Client: My target is a UPAR/Ly6 domain-containing protein from deer, possibly just one domain of it: MILLPIVLMTLECFQCYRVNASGVCESRGGTCQTKENQQCFLRKIYEGGKLSYGHQGCSQLCIPMKLFNLNITVEYKCCQDSPLCNKF

My starting nanobody is: QVQLVESGGGLVQAGGSLRLSCAASGRTSRIFETGWFRQAQGKEREFVATIFYLGDITYYTNSVKGRFTISRDDATNTVYLQMNSLKPEDTAIYYCAAEADSDDDDDEDGTFSEYWGQGTQVTVSS

Co-folded model of the target and the binder:
């Protein structure tokens, strides 16, 4: 017999408003706990093909995708499989 | 704080067009991305389109590519979704959602805020 408890899963994620190109958080860094329907996210912004900055946090808006034009690329990664999975 | 209000939904025949608006008010200068999501009855909410404000870069889910166009008007703080060649499968409640930094004096330490509108119904009849 399998017991399936109703579990409200929370996940600890890195939280950083602005991660620089070297992977260092320029704001006060920390963590956030996901709420229901949230994932950890990581967003990387490339300018001229070069990594410029990124964002880390908890979000229900995260969709894994890549946005780009001739000069700018924005790469989204979303995860919920392990704590702090949104490592830069 | 930011408030989002969607408008422009309605009933339209297949092949028709609608233009949705997402008007933002409040501290709108901190918004850096706005997107559209939709939820059909009995289904999970799905991504439709987004615009990233740096460079006005857009991205679309495959099923709407070529038919839908997202754009923004910075002067009016409004993001639009032009929907052409509508199909019955596009029937859903459409939500706009925006992401902004929470930059006031007390909260400059790097949080993001997510704002959602209340949704607008789009119904496409055959």
């Amino acid at each position: 017999m399998i017991l399936l408890p109703i579990v409200l899963m929370t996940l600890e994620c890195f939280q950083c408003y602005r991660v620089n190109a070297s992977g260092v958080c320029e704001s006060r860094g920390g963590t956030c706990q996901t709420k229901e329907n949230q994932q950890c996210f990581l967003r990387k912004i490339y300018e001229g093909g070069k990594l410029s900055y990124g964002h880390q946090g908890c979000s229900q808006l995260c969709i894994p995708m890549k946005l780009f034009n001739l000069n700018i690329t924005v790469e989204y990664k979303c995860c919920q499989d392990s704590p702090l999975c949104n490592k830069f | 704080q930011v408030q989002l209000v969607e408008s422009g939904g309605g009933l339209v025949q297949a092949g028709g067009s609608l233009r949705l608006s997402c008007a933002a008010s409040g501290r709108t200068s901190r918004i850096f991305e706005t997107g559209w999501f939709r939820q059909a009855q009995g289904k999970e909410r799905e991504f439709v389109a987004t615009i990233f404000y740096l460079g006005d870069i857009t991205y679309y889910t495959n099923s709407v590519k070529g038919r839908f166009t997202i754009s923004r008007d910075d002067a009016t703080n409004t993001v639009y979704l032009q929907m052409n060649s509508l199909k019955p499968e596009d029937t859903a409640i459409y939500y706009c959602a925006a992401e902004a930094d929470s930059d006031d004096d007390d909260d400059e330490d790097g949080t993001f805020s997510e704002y959602w509108g209340q949704g607008t119904q789009v119904t496409v009849s055959s």

Where does it sit?

Consultant: Numbering each chain sequentially, without an antibody scheme, CDR2 covers a hydrophobic target patch including Met65, Leu67, Phe68, Ile72 and Val74. Framework residues meet target Leu61 and Ile63, CDR1 lies against target Arg43, and CDR3 reaches target Gln15, Tyr17 and Arg28. Every structure and binding effect here comes from computation, not experiment. Each variant is compared with the parent, the best design so far.

Client: Binder Ile57 in CDR2 rests against target Leu67, Phe68, Asn69 and Ile72. Is Ile57Val likely to strengthen binding?

Consultant: Yes, likely, and this becomes the parent. Valine keeps all four partners, while binder Leu54 picks up target Tyr53. The loop may settle differently, though the contacts don't fully explain the gain.

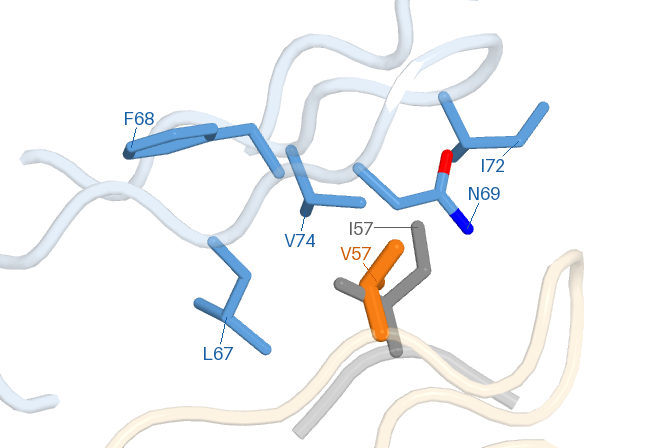
Ile57Val, with the old side chain gray, the new one orange, and target Leu67, Phe68, Asn69, Ile72 and Val74 blue. Only one of the repeated predictions is pictured each time, with dashes for its possible hydrogen bonds; the description keeps to bonds found in a majority of the models.

Client: Val57 now holds that patch, while Ser102 in CDR3 has no lasting contact. Is Val57Thr with Ser102Ala likely to be harmful?

Consultant: Yes, likely harmful, so the parent stays. Ala102 reaches target Tyr17, but Thr57 loses target Ile72. A hydroxyl probably suits this greasy surface poorly, although the two mutations aren't separated.

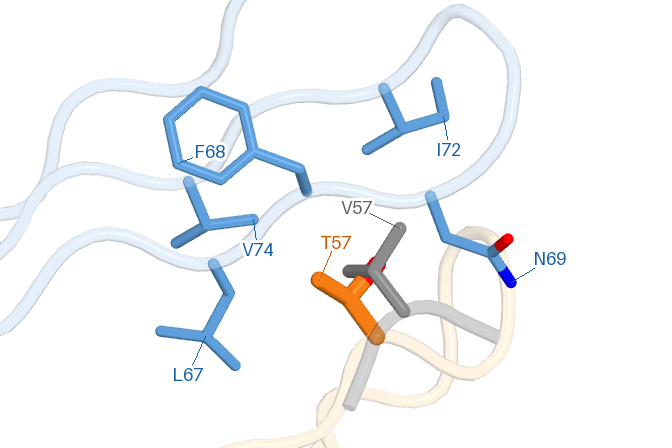
Val57Thr beside target Leu67, Phe68, Asn69 and Ile72.

Client: Phe52 in CDR2 starts out against target Ile45 and Val74. Does the binder attach better after Phe52Lys?

Consultant: No, it is predicted to attach far less well, and no reliable complex emerges. Burying a charge among hydrophobic side chains is a plausible cause.

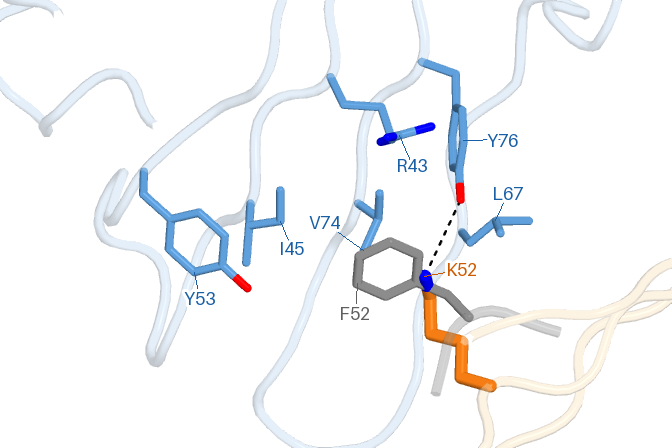
Phe52Lys with target Arg43, Ile45 and Val74.

Client: Val57 still covers target Leu67, Phe68, Asn69 and Ile72, and Thr111 in CDR3 leans on target Gln15. Would ordering Val57Leu with Thr111Asp give me a better binder?

Consultant: Yes, a better predicted binder, and both mutations carry forward. Leu57 extends to target Val74 and Asp111 hydrogen-bonds to Gln15, though binder Phe52 loses target Ile45. Longer hydrophobic reach or the new bond could be responsible.

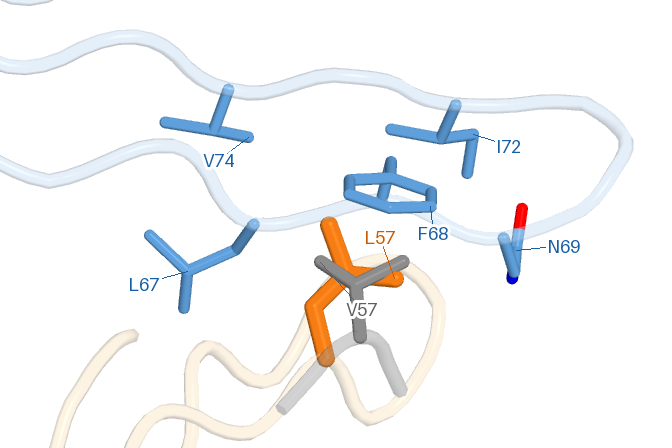
Val57Leu beside target Leu67, Phe68, Ile72 and Val74.

Client: Phe32 in CDR1 lies against target Arg43, and Ala97 in CDR3 against target Leu61. Is Phe32Gly with Ala97Thr likely to strengthen binding?

Consultant: No, it probably weakens it. Thr97 keeps Leu61, but Gly32 makes no steady contact, and both contacts just gained at binder positions 57 and 111 disappear. Removing the ring may loosen the fit, though threonine could contribute.

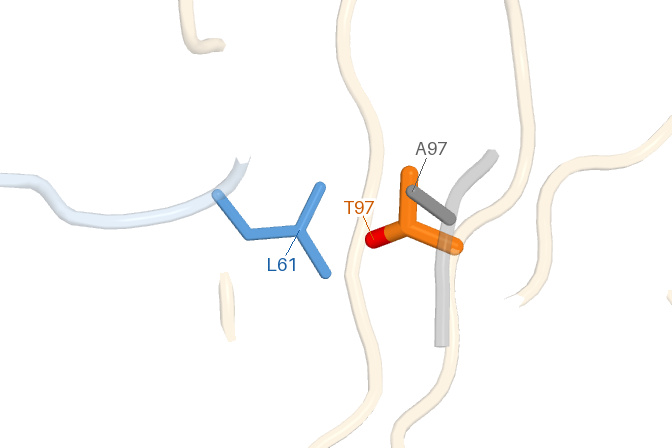
Ala97Thr next to target Leu61.

Client: In CDR3, Gly110 only grazes target Gln15, Tyr17, Ser27 and Arg28, while Asp111 bonds to Gln15. Is Gly110Thr with Asp111Glu likely to hurt?

Consultant: No, likely neutral, and the parent stays. Both new residues merely brush the target. The Gln15 side-chain bond goes, which suggests it contributes little.

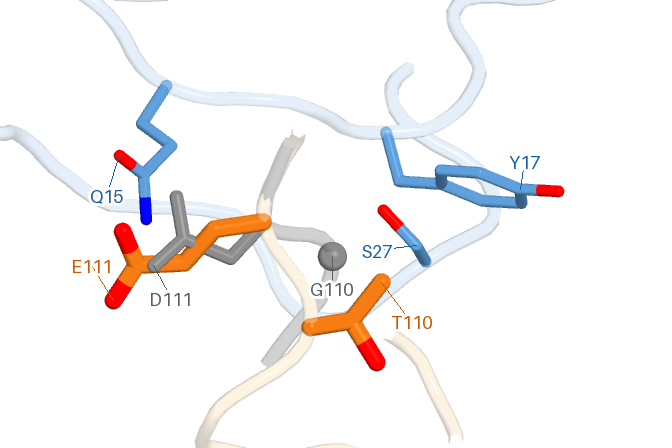
Gly110Thr and Asp111Glu near target Gln15, Tyr17 and Ser27.

Client: Arg30 in CDR1 hardly reaches target Tyr17. Does the binder attach better after Arg30Ile?

Consultant: No, the prediction is about as before, so we keep arginine. Ile30 has no steady partner, and binder Phe32 shifts from target Arg43 to Tyr17. Position 30 looks peripheral.

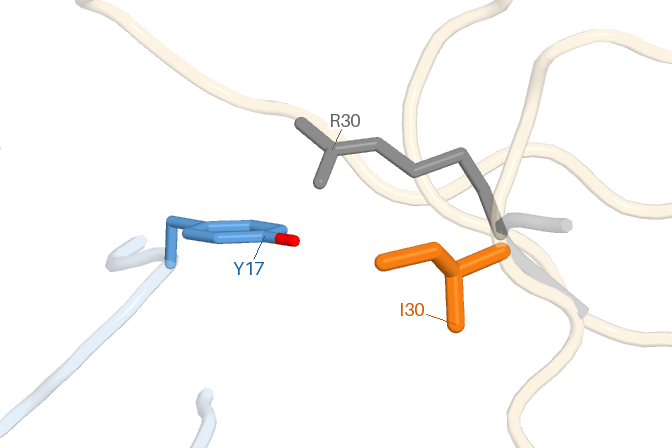
Arg30Ile near target Tyr17.

Client: Leu57 spans target Leu67, Phe68, Asn69, Ile72 and Val74. Would ordering Leu57Phe give me a better binder?

Consultant: No, a much worse one by prediction. The ring loses Ile72 and Val74 in this model. Hydrophobicity alone seems insufficient: a flat, bulky ring probably fits less comfortably than a branched aliphatic chain.

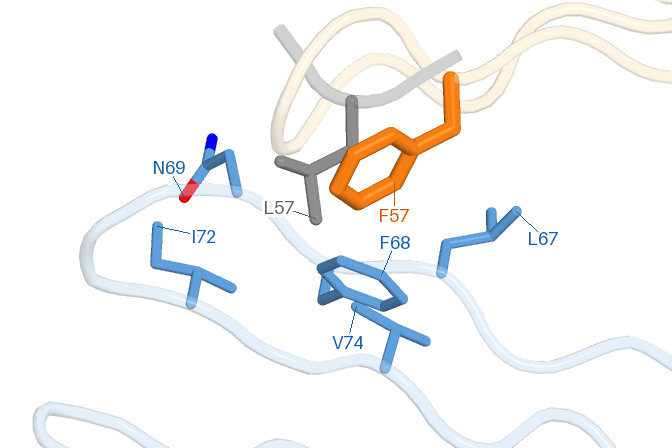
Leu57Phe beside target Leu67, Phe68, Ile72 and Val74.

Client: Tyr59 in CDR2 covers target Met65 and Leu67, while Arg30 skims target Tyr17. Is Arg30Leu with Tyr59Leu likely to strengthen binding?

Consultant: No, it probably weakens it greatly. Leu30 has no steady contact, and Leu59 keeps both partners, so the contacts explain little. Since isoleucine is tolerated at 30, I suspect the loss of tyrosine's broad ring.

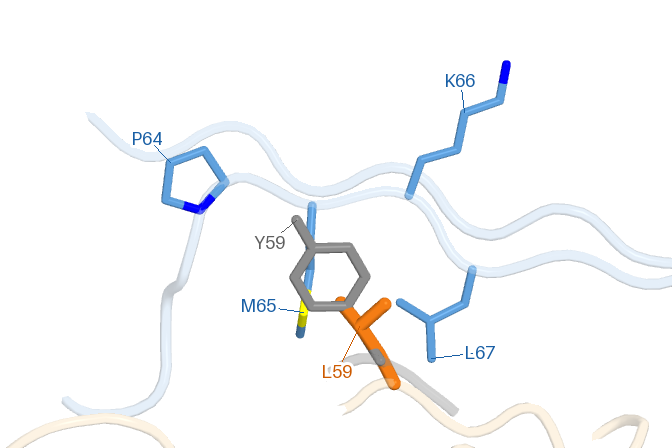
Tyr59Leu beside target Met65 and Leu67.

Client: Asp111 hydrogen-bonds to target Gln15. Is reverting it, Asp111Thr, likely to be harmful?

Consultant: No, likely neutral, and aspartate stays. Thr111 only brushes target Gln15 and Tyr17. The bond therefore looks dispensable, which points to Leu57 as the main source of the earlier paired gain.

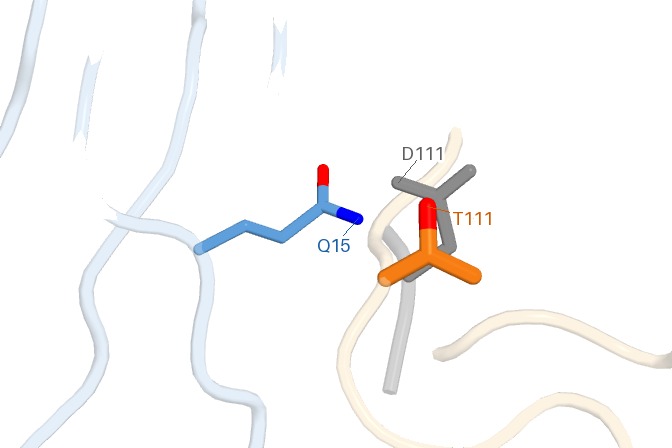
Asp111Thr next to target Gln15.

Client: Glu33 in CDR1 hydrogen-bonds to target Tyr76, and Phe112 in CDR3 nestles against target Tyr17, Phe41 and His55. Does the binder attach better after Glu33Leu with Phe112Asn?

Consultant: No, it is expected to attach far less well. Leu33 cannot make that bond, and Asn112 just grazes Phe41. A polar anchor and an aromatic cluster are lost together, and either could account for the drop.

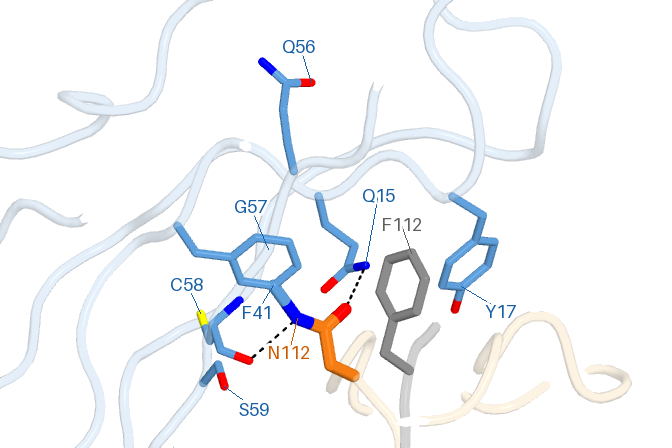
Phe112Asn with target Gln15, Tyr17 and Phe41.

Client: Glu114 in CDR3 touches target Ser59, Gln60 and Leu61, hydrogen-bonding to Ser59 and the Gln60 backbone. Would ordering Glu114Gln give me a better binder?

Consultant: No, an equivalent one in the predictions, so the parent stands. Gln114 loses both bonds but still lies against Ser59 and Leu61. Neither the charge nor those bonds appear essential.

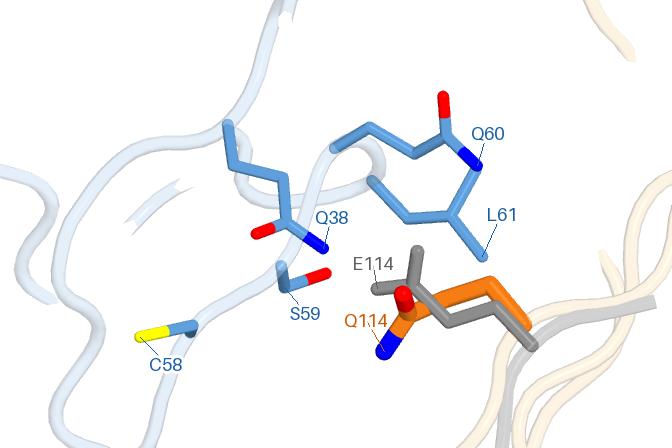
Glu114Gln beside target Ser59, Gln60 and Leu61.

Client: With Arg30 barely at target Tyr17 and Tyr59 on target Met65 and Leu67, is Arg30Phe with Tyr59Leu likely to strengthen binding?

Consultant: No, it probably weakens it severely, and there is no trustworthy pose to inspect. Both Tyr59Leu variants fare badly with different residues at 30, which implicates position 59 without isolating it.

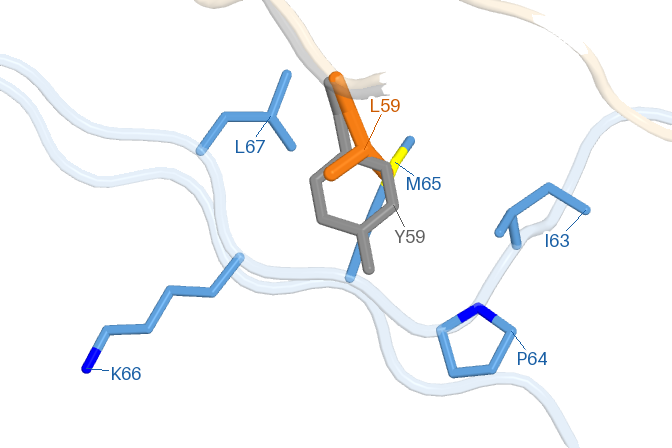
Tyr59Leu laid onto the parent's pose, beside target Met65 and Leu67.

Client: Leu54 in CDR2 touches target Ile72. Is Leu54Trp likely to be harmful?

Consultant: Yes, likely very harmful. Trp54 leaves Ile72 for target Arg43, Ile45, His55 and Val74, while binder Phe52 loses Arg43 and Val74. The large indole seems to displace its neighbour, so its extra contacts may come at the expense of fit.

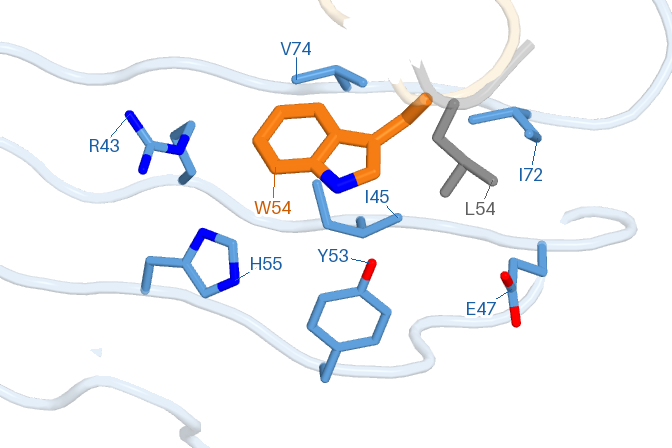
Leu54Trp among target Arg43, Ile45, His55, Ile72 and Val74.

Client: Glu99 in CDR3 forms a salt bridge with target Arg43, and Tyr59 lies over target Met65 and Leu67. Does the binder attach better after Tyr59Ile with Glu99Trp?

Consultant: No, predicted attachment is far poorer, with no dependable pose. The variant removes both the tyrosine ring and a counter-charge for Arg43, and I can't divide the blame.

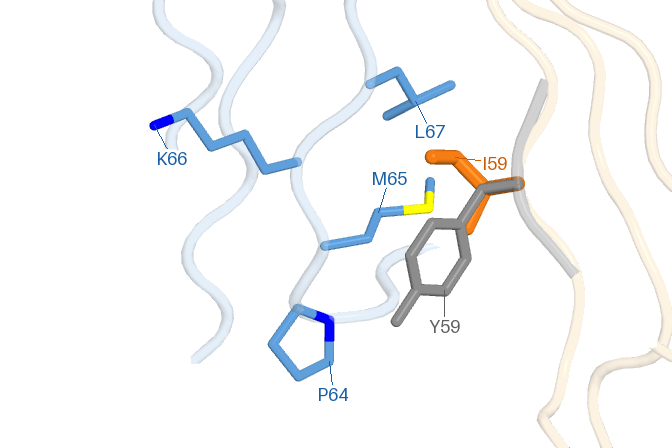
Tyr59Ile laid onto the parent's pose, beside target Met65 and Leu67.

Client: Phe52 now contacts target Arg43 and Val74, and Gly110 skims the area around target Gln15 and Tyr17. Would ordering Phe52Leu with Gly110Arg give me a better binder?

Consultant: Yes, a better computed binder, and it becomes the parent. Leu52 keeps Val74, though binder Leu57 loses it. Arg110 lies along Tyr17 and hydrogen-bonds to it, and its backbone bonds to Gln15. Arginine's length may supply what glycine and threonine lack, but leucine could share the credit.

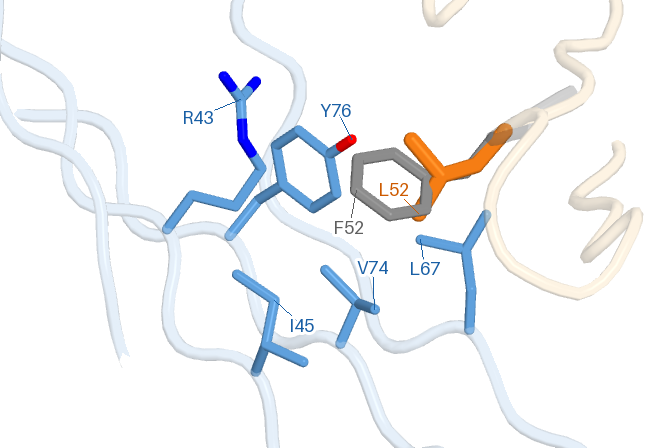
Phe52Leu with target Arg43, Ile45, Val74 and Tyr76.

Client: Gly55 in CDR2 lightly brushes target Asn69 and Ile72. Is Gly55Thr likely to strengthen binding?

Consultant: No, it probably weakens it. Thr55 gains Ile72, but binder Leu54 loses that contact and Leu57 loses Asn69. Glycine may allow a backbone turn that a branched residue disturbs.

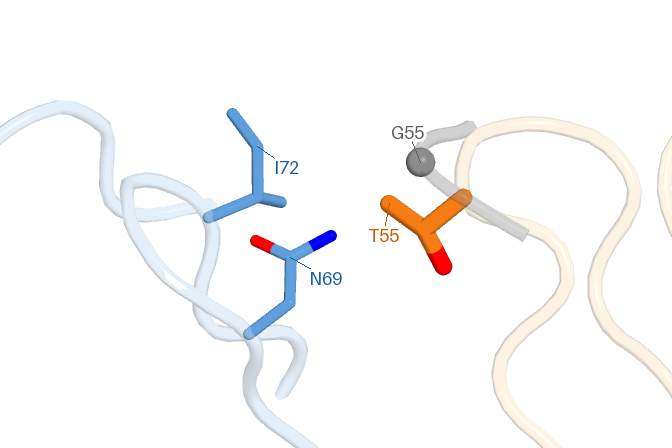
Gly55Thr near target Asn69 and Ile72.

Client: Phe32 rests on target Arg43, and Phe112 on target Tyr17, Phe41 and His55. Is Phe32Pro with Phe112Ile likely to hurt?

Consultant: Yes, likely a great deal. Pro32 has no lasting contact, and Ile112 retains only Tyr17. Isoleucine probably cannot fill the ring's space, and proline may distort CDR1. Neither effect is isolated.

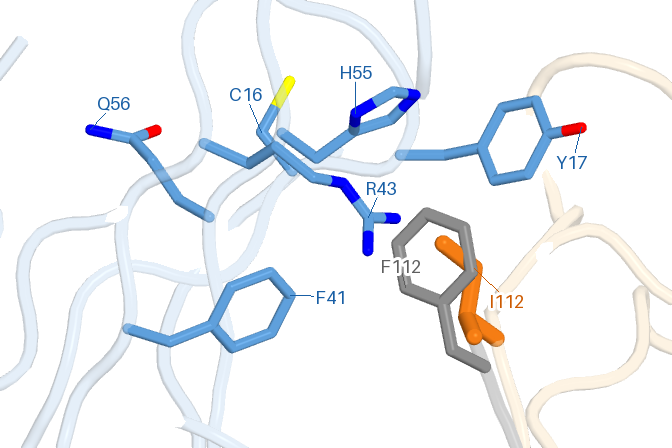
Phe112Ile with target Tyr17, Phe41 and His55.

Client: Leu57 now touches target Leu67, Phe68 and Asn69, and Glu108 in CDR3 forms a salt bridge with target Arg28. Does the binder attach better after Leu57Phe with Glu108Tyr?

Consultant: No, it is modelled to attach less well. Phe57 does reach target Ile72 and Val74 here, and Tyr108 lies against target Ser27 and Arg28, with a backbone bond to the latter. However, the salt bridge goes, as does binder Arg110's bond to target Tyr17. Those losses, or an awkward ring at 57, may outweigh the additions.

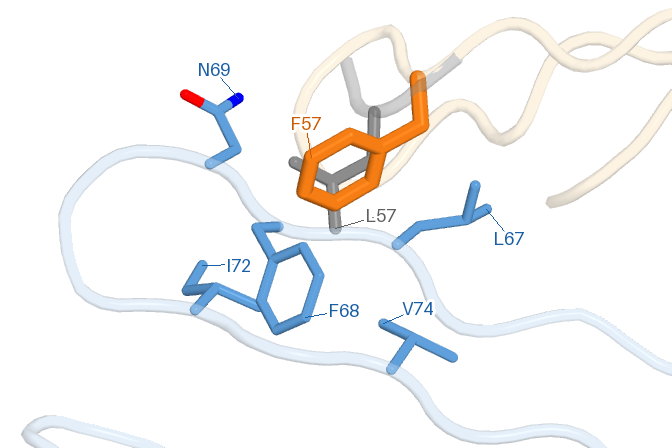
Leu57Phe beside target Leu67, Phe68, Asn69, Ile72 and Val74.

Client: Which design comes out best?

Consultant: The current parent, which differs from your start by Phe52Leu, Ile57Leu, Gly110Arg and Thr111Asp. It is predicted to bind far better, with a confidently modelled interface. Its sequence is: QVQLVESGGGLVQAGGSLRLSCAASGRTSRIFETGWFRQAQGKEREFVATILYLGDLTYYTNSVKGRFTISRDDATNTVYLQMNSLKPEDTAIYYCAAEADSDDDDDEDRDFSEYWGQGTQVTVSS

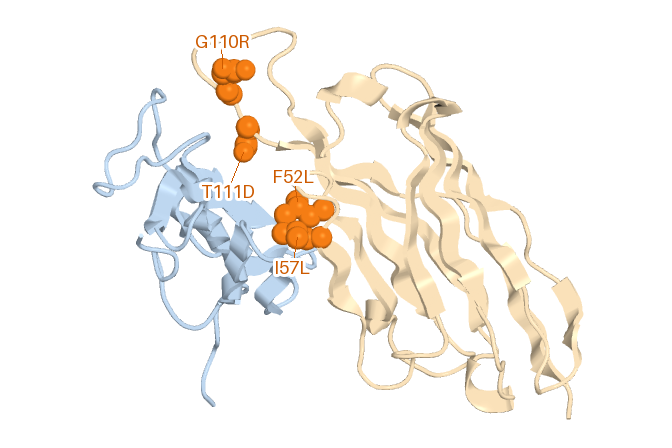
The final complex, with the target pale blue, the binder pale orange, and side chains that differ from the start as orange spheres.

Client: So what does this target want from a binder?

Consultant: The predictions favor moderately sized hydrophobic side chains in CDR2, facing the target patch from Leu67 to Val74. Leucine works at binder positions 52, 54 and 57, with glycine at 55. Avoid lysine at 52, tryptophan at 54, phenylalanine at 57, and threonine at 55 and probably 57.

They also favor keeping binder rings: Tyr59 over target Met65 and Leu67, Phe112 against target Tyr17, Phe41 and His55, and Phe32 on target Arg43. That evidence comes from paired mutations, as does the case for Arg110 at target Tyr17, Glu33 at target Tyr76, and Glu99 and Glu108 opposite target Arg43 and Arg28. Framework Phe37, Phe47 and Trp116 cover target Leu61 and Ile63 but are untested. Binder positions 30, 111 and 114 look more forgiving. Overall, the predictions reward side chains that fit without dislodging their neighbours, and extra contacts alone are a poor guide.